Interviewer: The target is the transcription repressor NiaR, from Bacillales: MEKLKGDERRKLILRKLKNSERSIKGAELAEICGVSRQVIVGDITLLKAHGESIMATSSGYVHLGSETPERQGVLSRKIACTHTPDQTEKELNLIVDAGASVRDVTVEHPVYGELNAAIMVNNRHDVGQFLARVHETGSPFLLEITGGPHLHTITADSEEILDRAEQALREHGFLTDEA

The starting design is a 73-residue minibinder: GDDDEDGLDLLFQVAMQAMLAMMRENGLPDPEEFMSLLVDEDTTEEDLREFAEFFAEEYPEYFAEQARRLLAQ

The predicted pose of the binder on its target:
Amino acid sequence: MEKLKGDERRKLILRKLKNSERSIKGAELAEICGVSRQVIVGDITLLKAHGESIMATSSGYVHLGSETPERQGVLSRKIACTHTPDQTEKELNLIVDAGASVRDVTVEHPVYGELNAAIMVNNRHDVGQFLARVHETGSPFLLEITGGPHLHTITADSEEILDRAEQALREHGFLTDEA
Amino acid sequence: GDDDEDGLDLLFQVAMQAMLAMMRENGLPDPEEFMSLLVDEDTTEEDLREFAEFFAEEYPEYFAEQARRLLAQ
Repeated sequence: MEKLKGDERRKLILRKLKNSERSIKGAELAEICGVSRQVIVGDITLLKAHGESIMATSSGYVHLGSETPERQGVLSRKIACTHTPDQTEKELNLIVDAGASVRDVTVEHPVYGELNAAIMVNNRHDVGQFLARVHETGSPFLLEITGGPHLHTITADSEEILDRAEQALREHGFLTDEA
Repeated sequence: GDDDEDGLDLLFQVAMQAMLAMMRENGLPDPEEFMSLLVDEDTTEEDLREFAEFFAEEYPEYFAEQARRLLAQ
């Protein structure tokens, strides 16, 4: 019988604990994974060290949830956008109103290659502060280098949120037409 | 004390120190909880040997480092 590698075994353990409404005994996990109970103790210890909220009880292990970055399930997506500089506020607001955040902007410069700049906005207040800094400094947006096209990295806690943000951009004509 | 199992004791001691080192590097400094889960009244010497051998296979760098440190004492 083929023995699971440590990473694969730990993923299986985590899936079993997350899908269970009850604690799972270490001996049961050991049987599922084809290893000794002591190996399971080691695996649980490593999962806890990596930020998983797993509690050992007299009835077995239970998963309680986690606030670590890996546990939060932060997802990212790169979205190709095209619009005029005066449409930037609406673009950013559509994304944050959907529940996503905007991390950065990337443009392709014909000489320097990729140029990337942080935006780091999570809500309308952040968007307003970002735009106020741009206005106060007189700085151009990076999309002005390309005449409109640019790439955003957006982040969210779920694919549903990312889908919602992308759909809002599509409905307003901000997505780059690849046809 | 003066109980038997010199070879098993050394192997297990290395594995234990390696696990504790891994826990320390990953911010999980509760060795008492770990020990209470690892060893109980039903734990046999073969169980402990299997753990040590498994740990040496899965985390060879931690195991080797602790073996070197223990033997250099």

Which site are we discussing?

Designer: A mostly helical surface of NiaR, centred on the stretch from Val35 to Ala49, with Arg10 nearby. All the structures and binding effects here are predicted by computation, not measured. The starting design has no reliable pose on the target.

Interviewer: The first mutant takes the binder's phenylalanine 51 to isoleucine and glutamate 58 to methionine. What happens?

Designer: The predicted effect is negative. Both swaps are in helix 3, but with no trustworthy pose before or after, contacts cannot explain the result. The start remains the parent sequence, the best so far, against which we judge the next mutant.

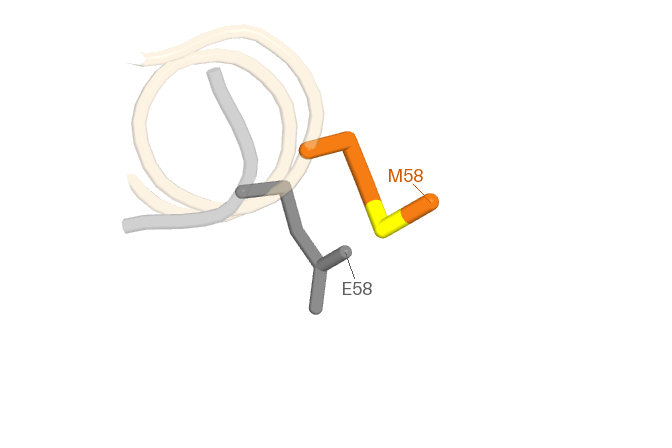
Glutamate 58 to methionine, old binder overlaid on the new pose, with no target residue near enough to draw; close-ups show old side chains gray, new ones orange and target residues blue. Throughout, dashed lines are the polar contacts of just the one model drawn; the text goes by what most predictions agree on, which may be fewer bonds.

Interviewer: What about leucine 37 to phenylalanine, aspartate 47 to glutamate and phenylalanine 51 to isoleucine?

Designer: They are expected to hurt. These swaps in helices 2 and 3 leave the placement uncertain, so there is again no interface to interpret.

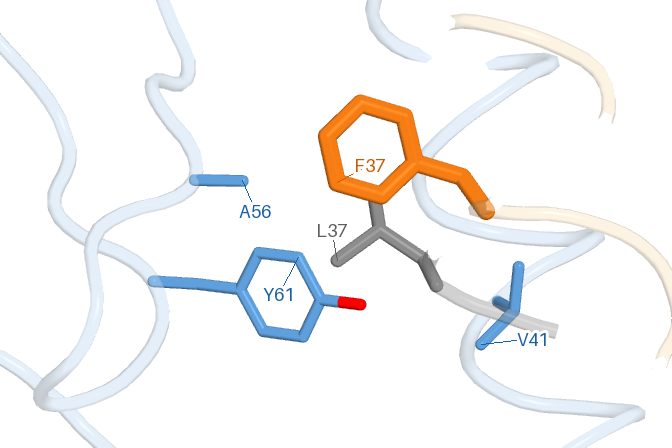
Leucine 37 to phenylalanine, with target Val41, Ala56 and Tyr61.

Interviewer: Methionine 22 to phenylalanine, phenylalanine 34 to glutamine and leucine 48 to methionine?

Designer: The predicted effect is positive, and a credible pose appears. Phe22, in binder helix 1, rests against target Thr45, Leu46 and Ala49, a largely nonpolar patch that suits a ring. Gln34, in helix 2, lies against target Val41 and hydrogen-bonds to its backbone and to Thr45, which phenylalanine's side chain cannot do. Met48, in helix 3, makes no lasting contact. The first two swaps are plausible causes, though neither is tested alone. This becomes the parent sequence.

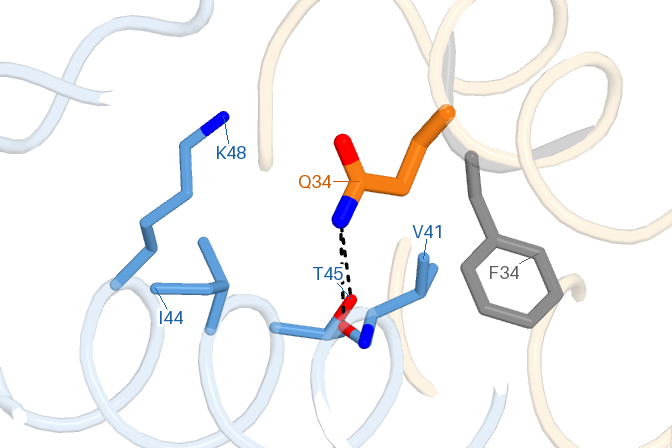
Phenylalanine 34 to glutamine, with target Val41, Ile44, Thr45 and Lys48.

Interviewer: Next, aspartate 47 to histidine, glutamate 50 to serine and tyrosine 59 to phenylalanine?

Designer: This is expected to hurt, and the pose becomes unreliable. In the parent sequence, helix 3 sets Asp47 against target Gln38 and Glu50 against target Ser36 and Val39, while the loop residue Tyr59 touches target Leu46. Serine may be too short to reach, or histidine too bulky. We keep the parent sequence.

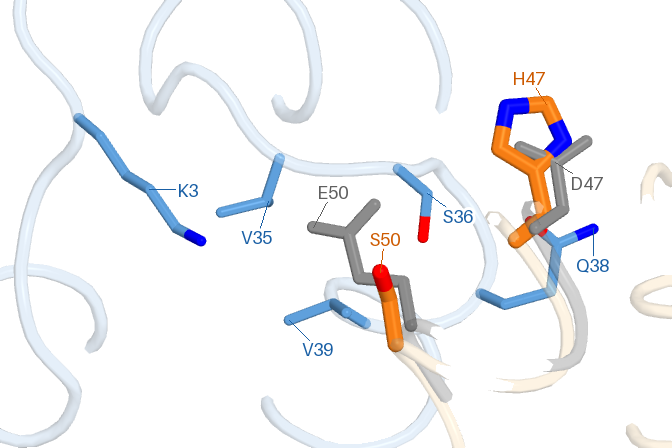
Aspartate 47 to histidine and glutamate 50 to serine, overlaid on the earlier pose, with target Ser36, Gln38 and Val39.

Interviewer: And leucine 37 to valine with glutamate 58 to glutamine?

Designer: The predicted effect is negative, with no dependable pose. Binder Leu37 normally packs against target Val41 and makes a backbone hydrogen bond to target Arg37, while binder Glu58 forms a salt bridge with target Arg10. Valine is shorter and less suited to a helix, and glutamine lacks the charge, so either could be responsible.

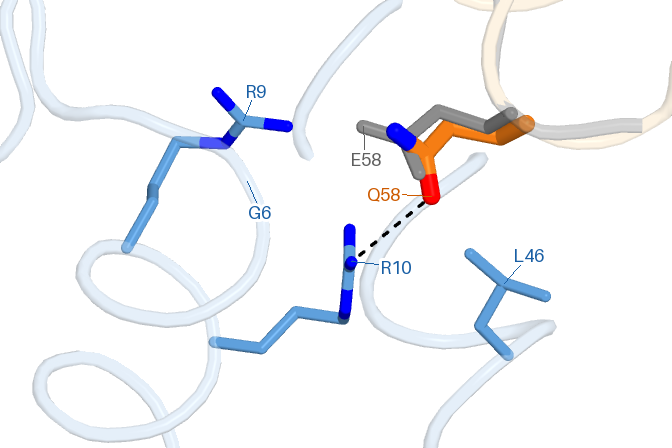
Glutamate 58 to glutamine, with target Arg9, Arg10 and Leu46.

Interviewer: How about leucine 8 to alanine and tyrosine 59 to glutamine?

Designer: The pair is expected to help greatly. Position 8, in helix 1, has no persistent target contact either way, and Gln59 touches target Leu46 as tyrosine does. The gains are nearby: binder Phe54 now reaches target Asp43 and Leu46, and binder Glu58 also meets Leu46. Removing the tyrosine ring may let helix 3 settle closer, though Ala8 could contribute indirectly. Both swaps enter the parent sequence.

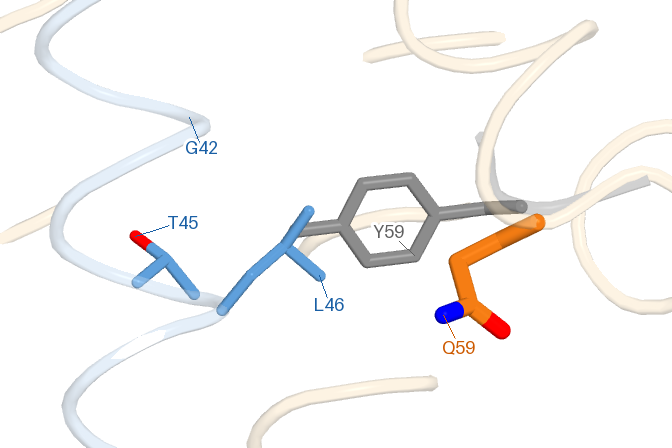
Tyrosine 59 to glutamine, with target Gly42, Thr45 and Leu46.

Interviewer: Methionine 23 to tryptophan, glutamine 34 to aspartate and glutamate 50 to arginine?

Designer: Here the predicted effect is strongly negative, and the pose is in doubt. Tryptophan may crowd target Thr45, where binder Met23 sits. Aspartate is shorter than Gln34 and cannot donate a hydrogen bond to the target's backbone. Arginine reverses the charge of Glu50, which in the parent sequence hydrogen-bonds to the backbone of target Ser36.

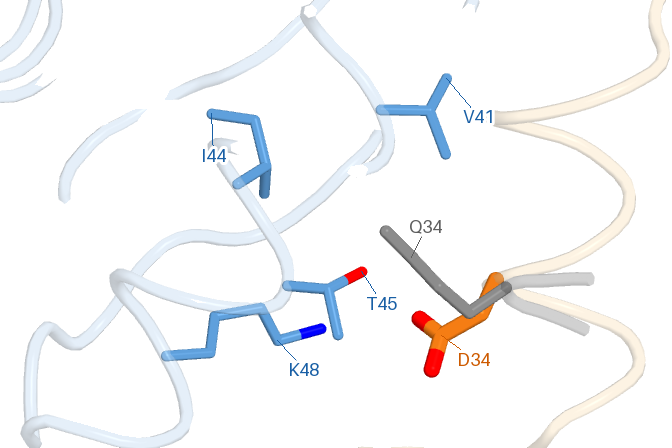
Glutamine 34 to aspartate, overlaid on the earlier pose, with target Val41, Thr45 and Lys48.

Interviewer: What of aspartate 47 to glutamate, phenylalanine 54 to valine and glutamate 58 to leucine?

Designer: They are expected to hurt badly, leaving no convincing pose. Binder Phe54 covers target Val39, Gly42, Asp43 and Leu46. Glycine has no side chain, so it leaves room that a ring can probably fill and valine cannot. Leucine cannot form the salt bridge to target Arg10, and the longer Glu47 may fit differently against target Gln38.

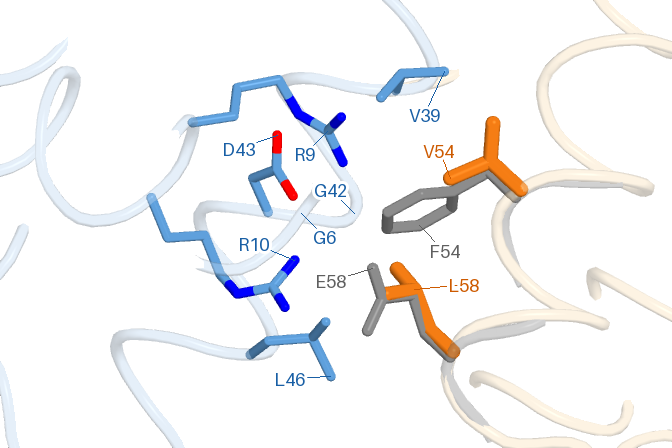
Phenylalanine 54 to valine and glutamate 58 to leucine, overlaid on the earlier pose, with target Arg10, Val39, Gly42, Asp43 and Leu46.

Interviewer: Glutamate 45 to leucine and glutamate 46 to serine?

Designer: The predicted effect is neutral. These helix 3 positions do not consistently touch NiaR before or after, which is probably why their charges are dispensable. The parent sequence stands.

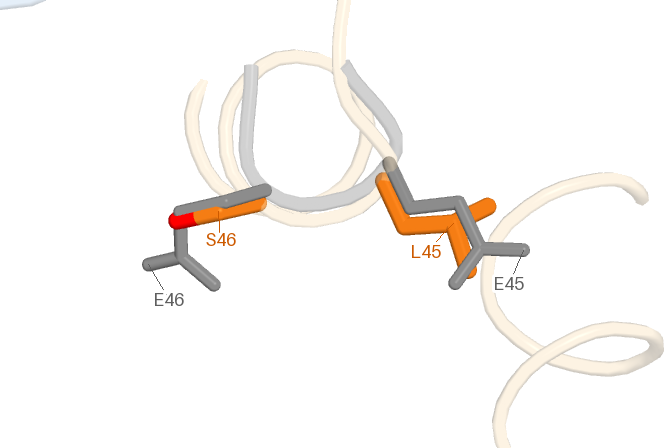
Glutamate 45 to leucine and glutamate 46 to serine, with no target residue near enough to draw.

Interviewer: Now phenylalanine 22 to lysine and leucine 28 to tyrosine?

Designer: A large negative effect is predicted. Lys22 still reaches target Leu46 and Ala49 but loses Thr45, and brings a charge to a largely nonpolar patch. The binder's loop residue Leu28 lies against target Lys48 and Ala49, whereas tyrosine gains a hydrogen bond to Lys48 and gives up Ala49. Binder Phe55 also replaces Phe54 against target Leu46, suggesting a shifted fit.

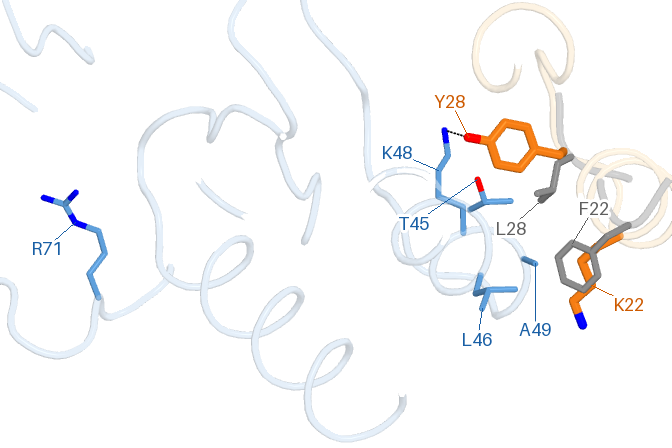
Leucine 28 to tyrosine and phenylalanine 22 to lysine, with target Thr45, Leu46, Lys48 and Ala49.

Interviewer: Glutamate 45 to leucine with leucine 70 to isoleucine?

Designer: That is expected neither to help nor to hurt. The positions, in helices 3 and 4, have no regular contact with the target in either form. Neither swap is kept.

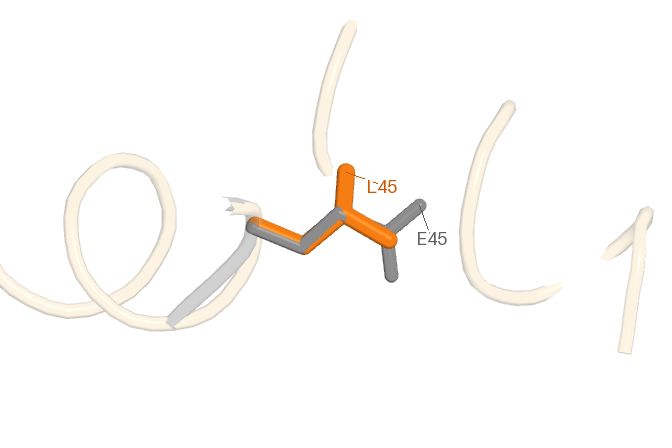
Glutamate 45 to leucine, old binder overlaid on the new pose, with no target residue near enough to draw.

Interviewer: Glutamine 13 to arginine and valine 14 to isoleucine?

Designer: Essentially no change is predicted. This part of helix 1 stays out of the interface, so the added charge and bulk appear to have nothing on NiaR to act on.

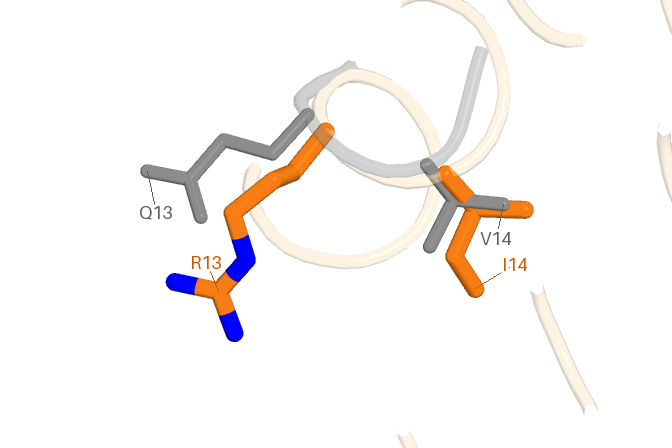
Glutamine 13 to arginine and valine 14 to isoleucine, with no target residue near enough to draw.

Interviewer: Consider phenylalanine 22 to aspartate, glutamine 34 to asparagine and phenylalanine 51 to isoleucine.

Designer: The predicted effect is heavily negative, and the binder has no clear placement. Aspartate offers little to cover target Leu46 and Ala49. Asparagine keeps the amide but may be too short to bridge target Val41 and Thr45. Isoleucine removes the ring that binder Phe51 lays against target Gln38. Their shares cannot be separated.

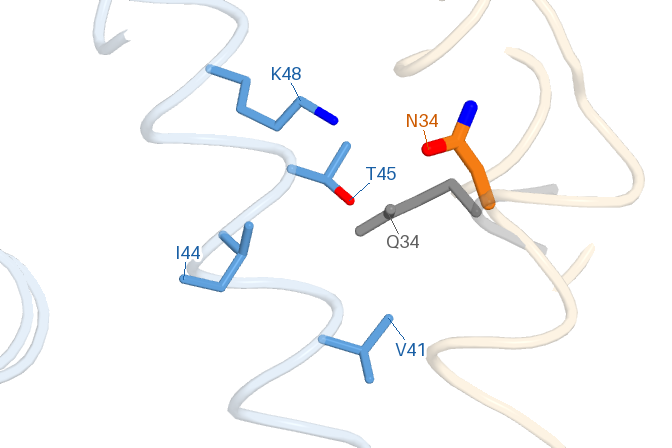
Glutamine 34 to asparagine, overlaid on the earlier pose, with target Val41, Thr45 and Lys48.

Interviewer: Methionine 19 to glutamine, phenylalanine 22 to leucine and phenylalanine 51 to tyrosine?

Designer: Expect these to hurt a great deal. In helix 1, Gln19 keeps methionine's contact with target Thr45 and adds a hydrogen bond, but Leu22 reaches only target Leu46. Tyr51 still meets target Gln38. Elsewhere, binder Gln34 loses its hydrogen bonds and binder Leu37 leaves target Val41. Changes in helix 1 may therefore unsettle helix 2.

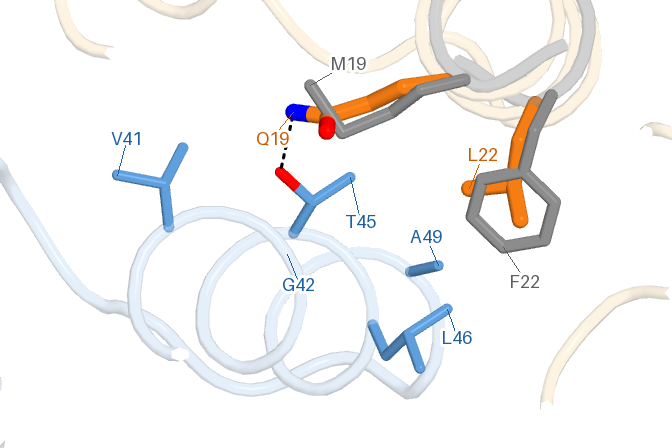
Phenylalanine 22 to leucine and methionine 19 to glutamine, with target Val41, Thr45, Leu46 and Ala49.

Interviewer: Aspartate 3 to glycine and glycine 7 to leucine?

Designer: The predicted effect is about neutral. Both lie early in helix 1, where neither old nor new residues hold on to NiaR.

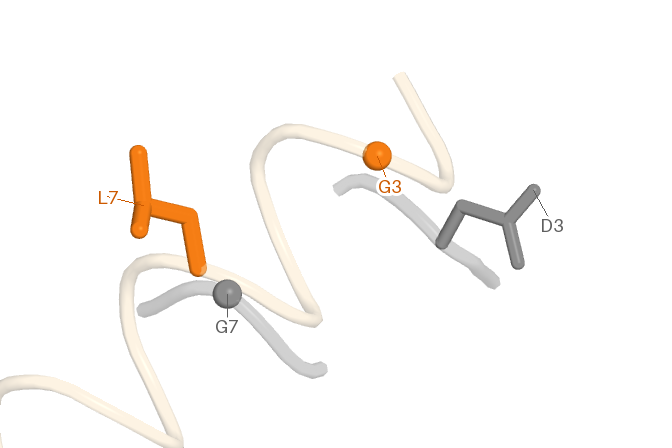
Aspartate 3 to glycine and glycine 7 to leucine, with no target residue near enough to draw.

Interviewer: Glutamine 34 to isoleucine, aspartate 47 to histidine and phenylalanine 51 to asparagine?

Designer: This mutant is expected to hurt severely, and its pose cannot be trusted. Isoleucine's side chain cannot hydrogen-bond to target Val41 or Thr45. The other swaps alter residues that sit against target Gln38, so neighbouring parts of the interface may fail together.

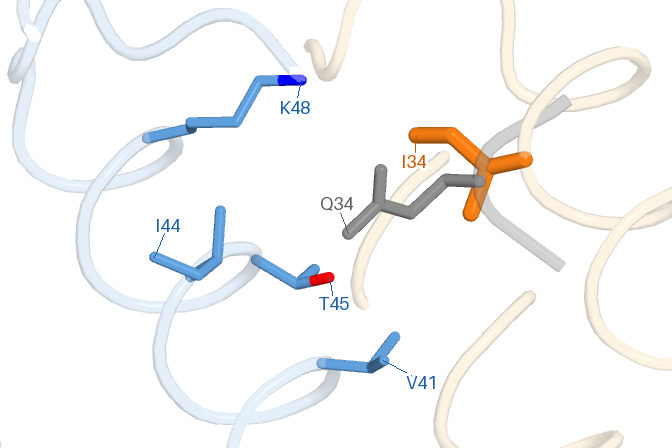
Glutamine 34 to isoleucine, overlaid on the earlier pose, with target Val41, Thr45 and Lys48.

Interviewer: And leucine 28 to tyrosine with threonine 43 to asparagine?

Designer: Its predicted effect is strongly negative. Asn43, in a binder loop, preserves threonine's hydrogen bond to target Gln38. Tyr28 touches target Thr45 and hydrogen-bonds to Lys48, but again leaves Ala49. Binder Asn26 loses Ala49 too, and binder Leu38 loses its backbone hydrogen bond to target Gln38. Tyrosine may displace the loop, although it is never tested alone.

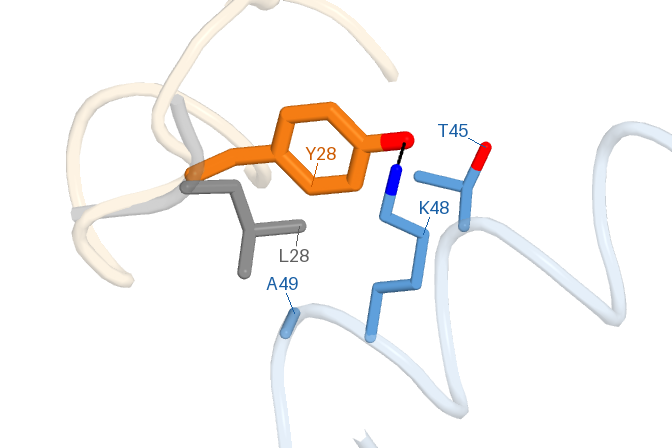
Leucine 28 to tyrosine, old binder overlaid on the new pose, with target Thr45, Lys48 and Ala49.

Interviewer: Which design comes out best overall?

Designer: The parent sequence carrying Ala8, Phe22, Gln34, Met48 and Gln59. It is predicted to bind far better than the start, with a well-defined interface: GDDDEDGADLLFQVAMQAMLAFMRENGLPDPEEQMSLLVDEDTTEEDMREFAEFFAEEQPEYFAEQARRLLAQ

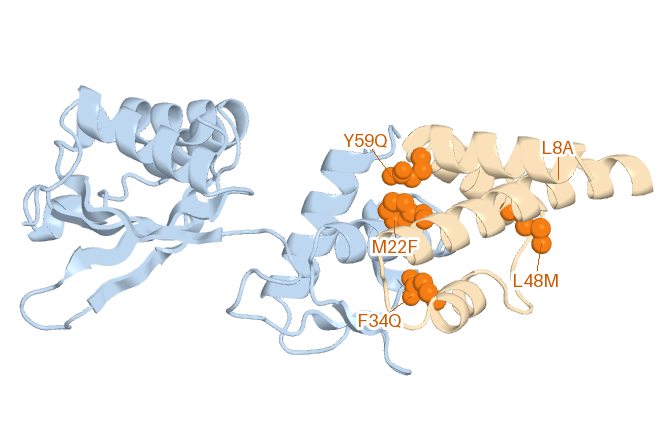
The final complex, target pale blue and binder pale orange, with side chains that differ from the start as orange spheres.

Interviewer: So what does NiaR want from a binder?

Designer: The predictions favor nonpolar cover along its helix, held by well-placed polar groups. Binder Phe22 and Phe54 supply rings on either side of target Leu46. Met19 and Met23 cover target Thr45, Leu28 and Asn26 meet target Ala49, and Leu37 and Leu38 pack against target Val41.

Among polar residues, they favor glutamine at binder position 34, long enough to link the target's Val41 backbone and Thr45, and acids at 40 and 58, facing target Arg37 and Arg10. Binder Glu50 holds the backbone of target Ser36, while binder Thr43, Asp47 and Phe51 surround target Gln38. Glutamine at 59 accompanies the more extensive packing of helix 3.

Because the swaps come in groups, the cautions are inferences. Avoid shrinking or charging the rings, shortening or removing the amide at 34, neutralizing Glu58, or putting tyrosine at 28. Swaps outside the interface mostly change little, and an added hydrogen bond is not predicted to rescue a mutant that loses the packing around it.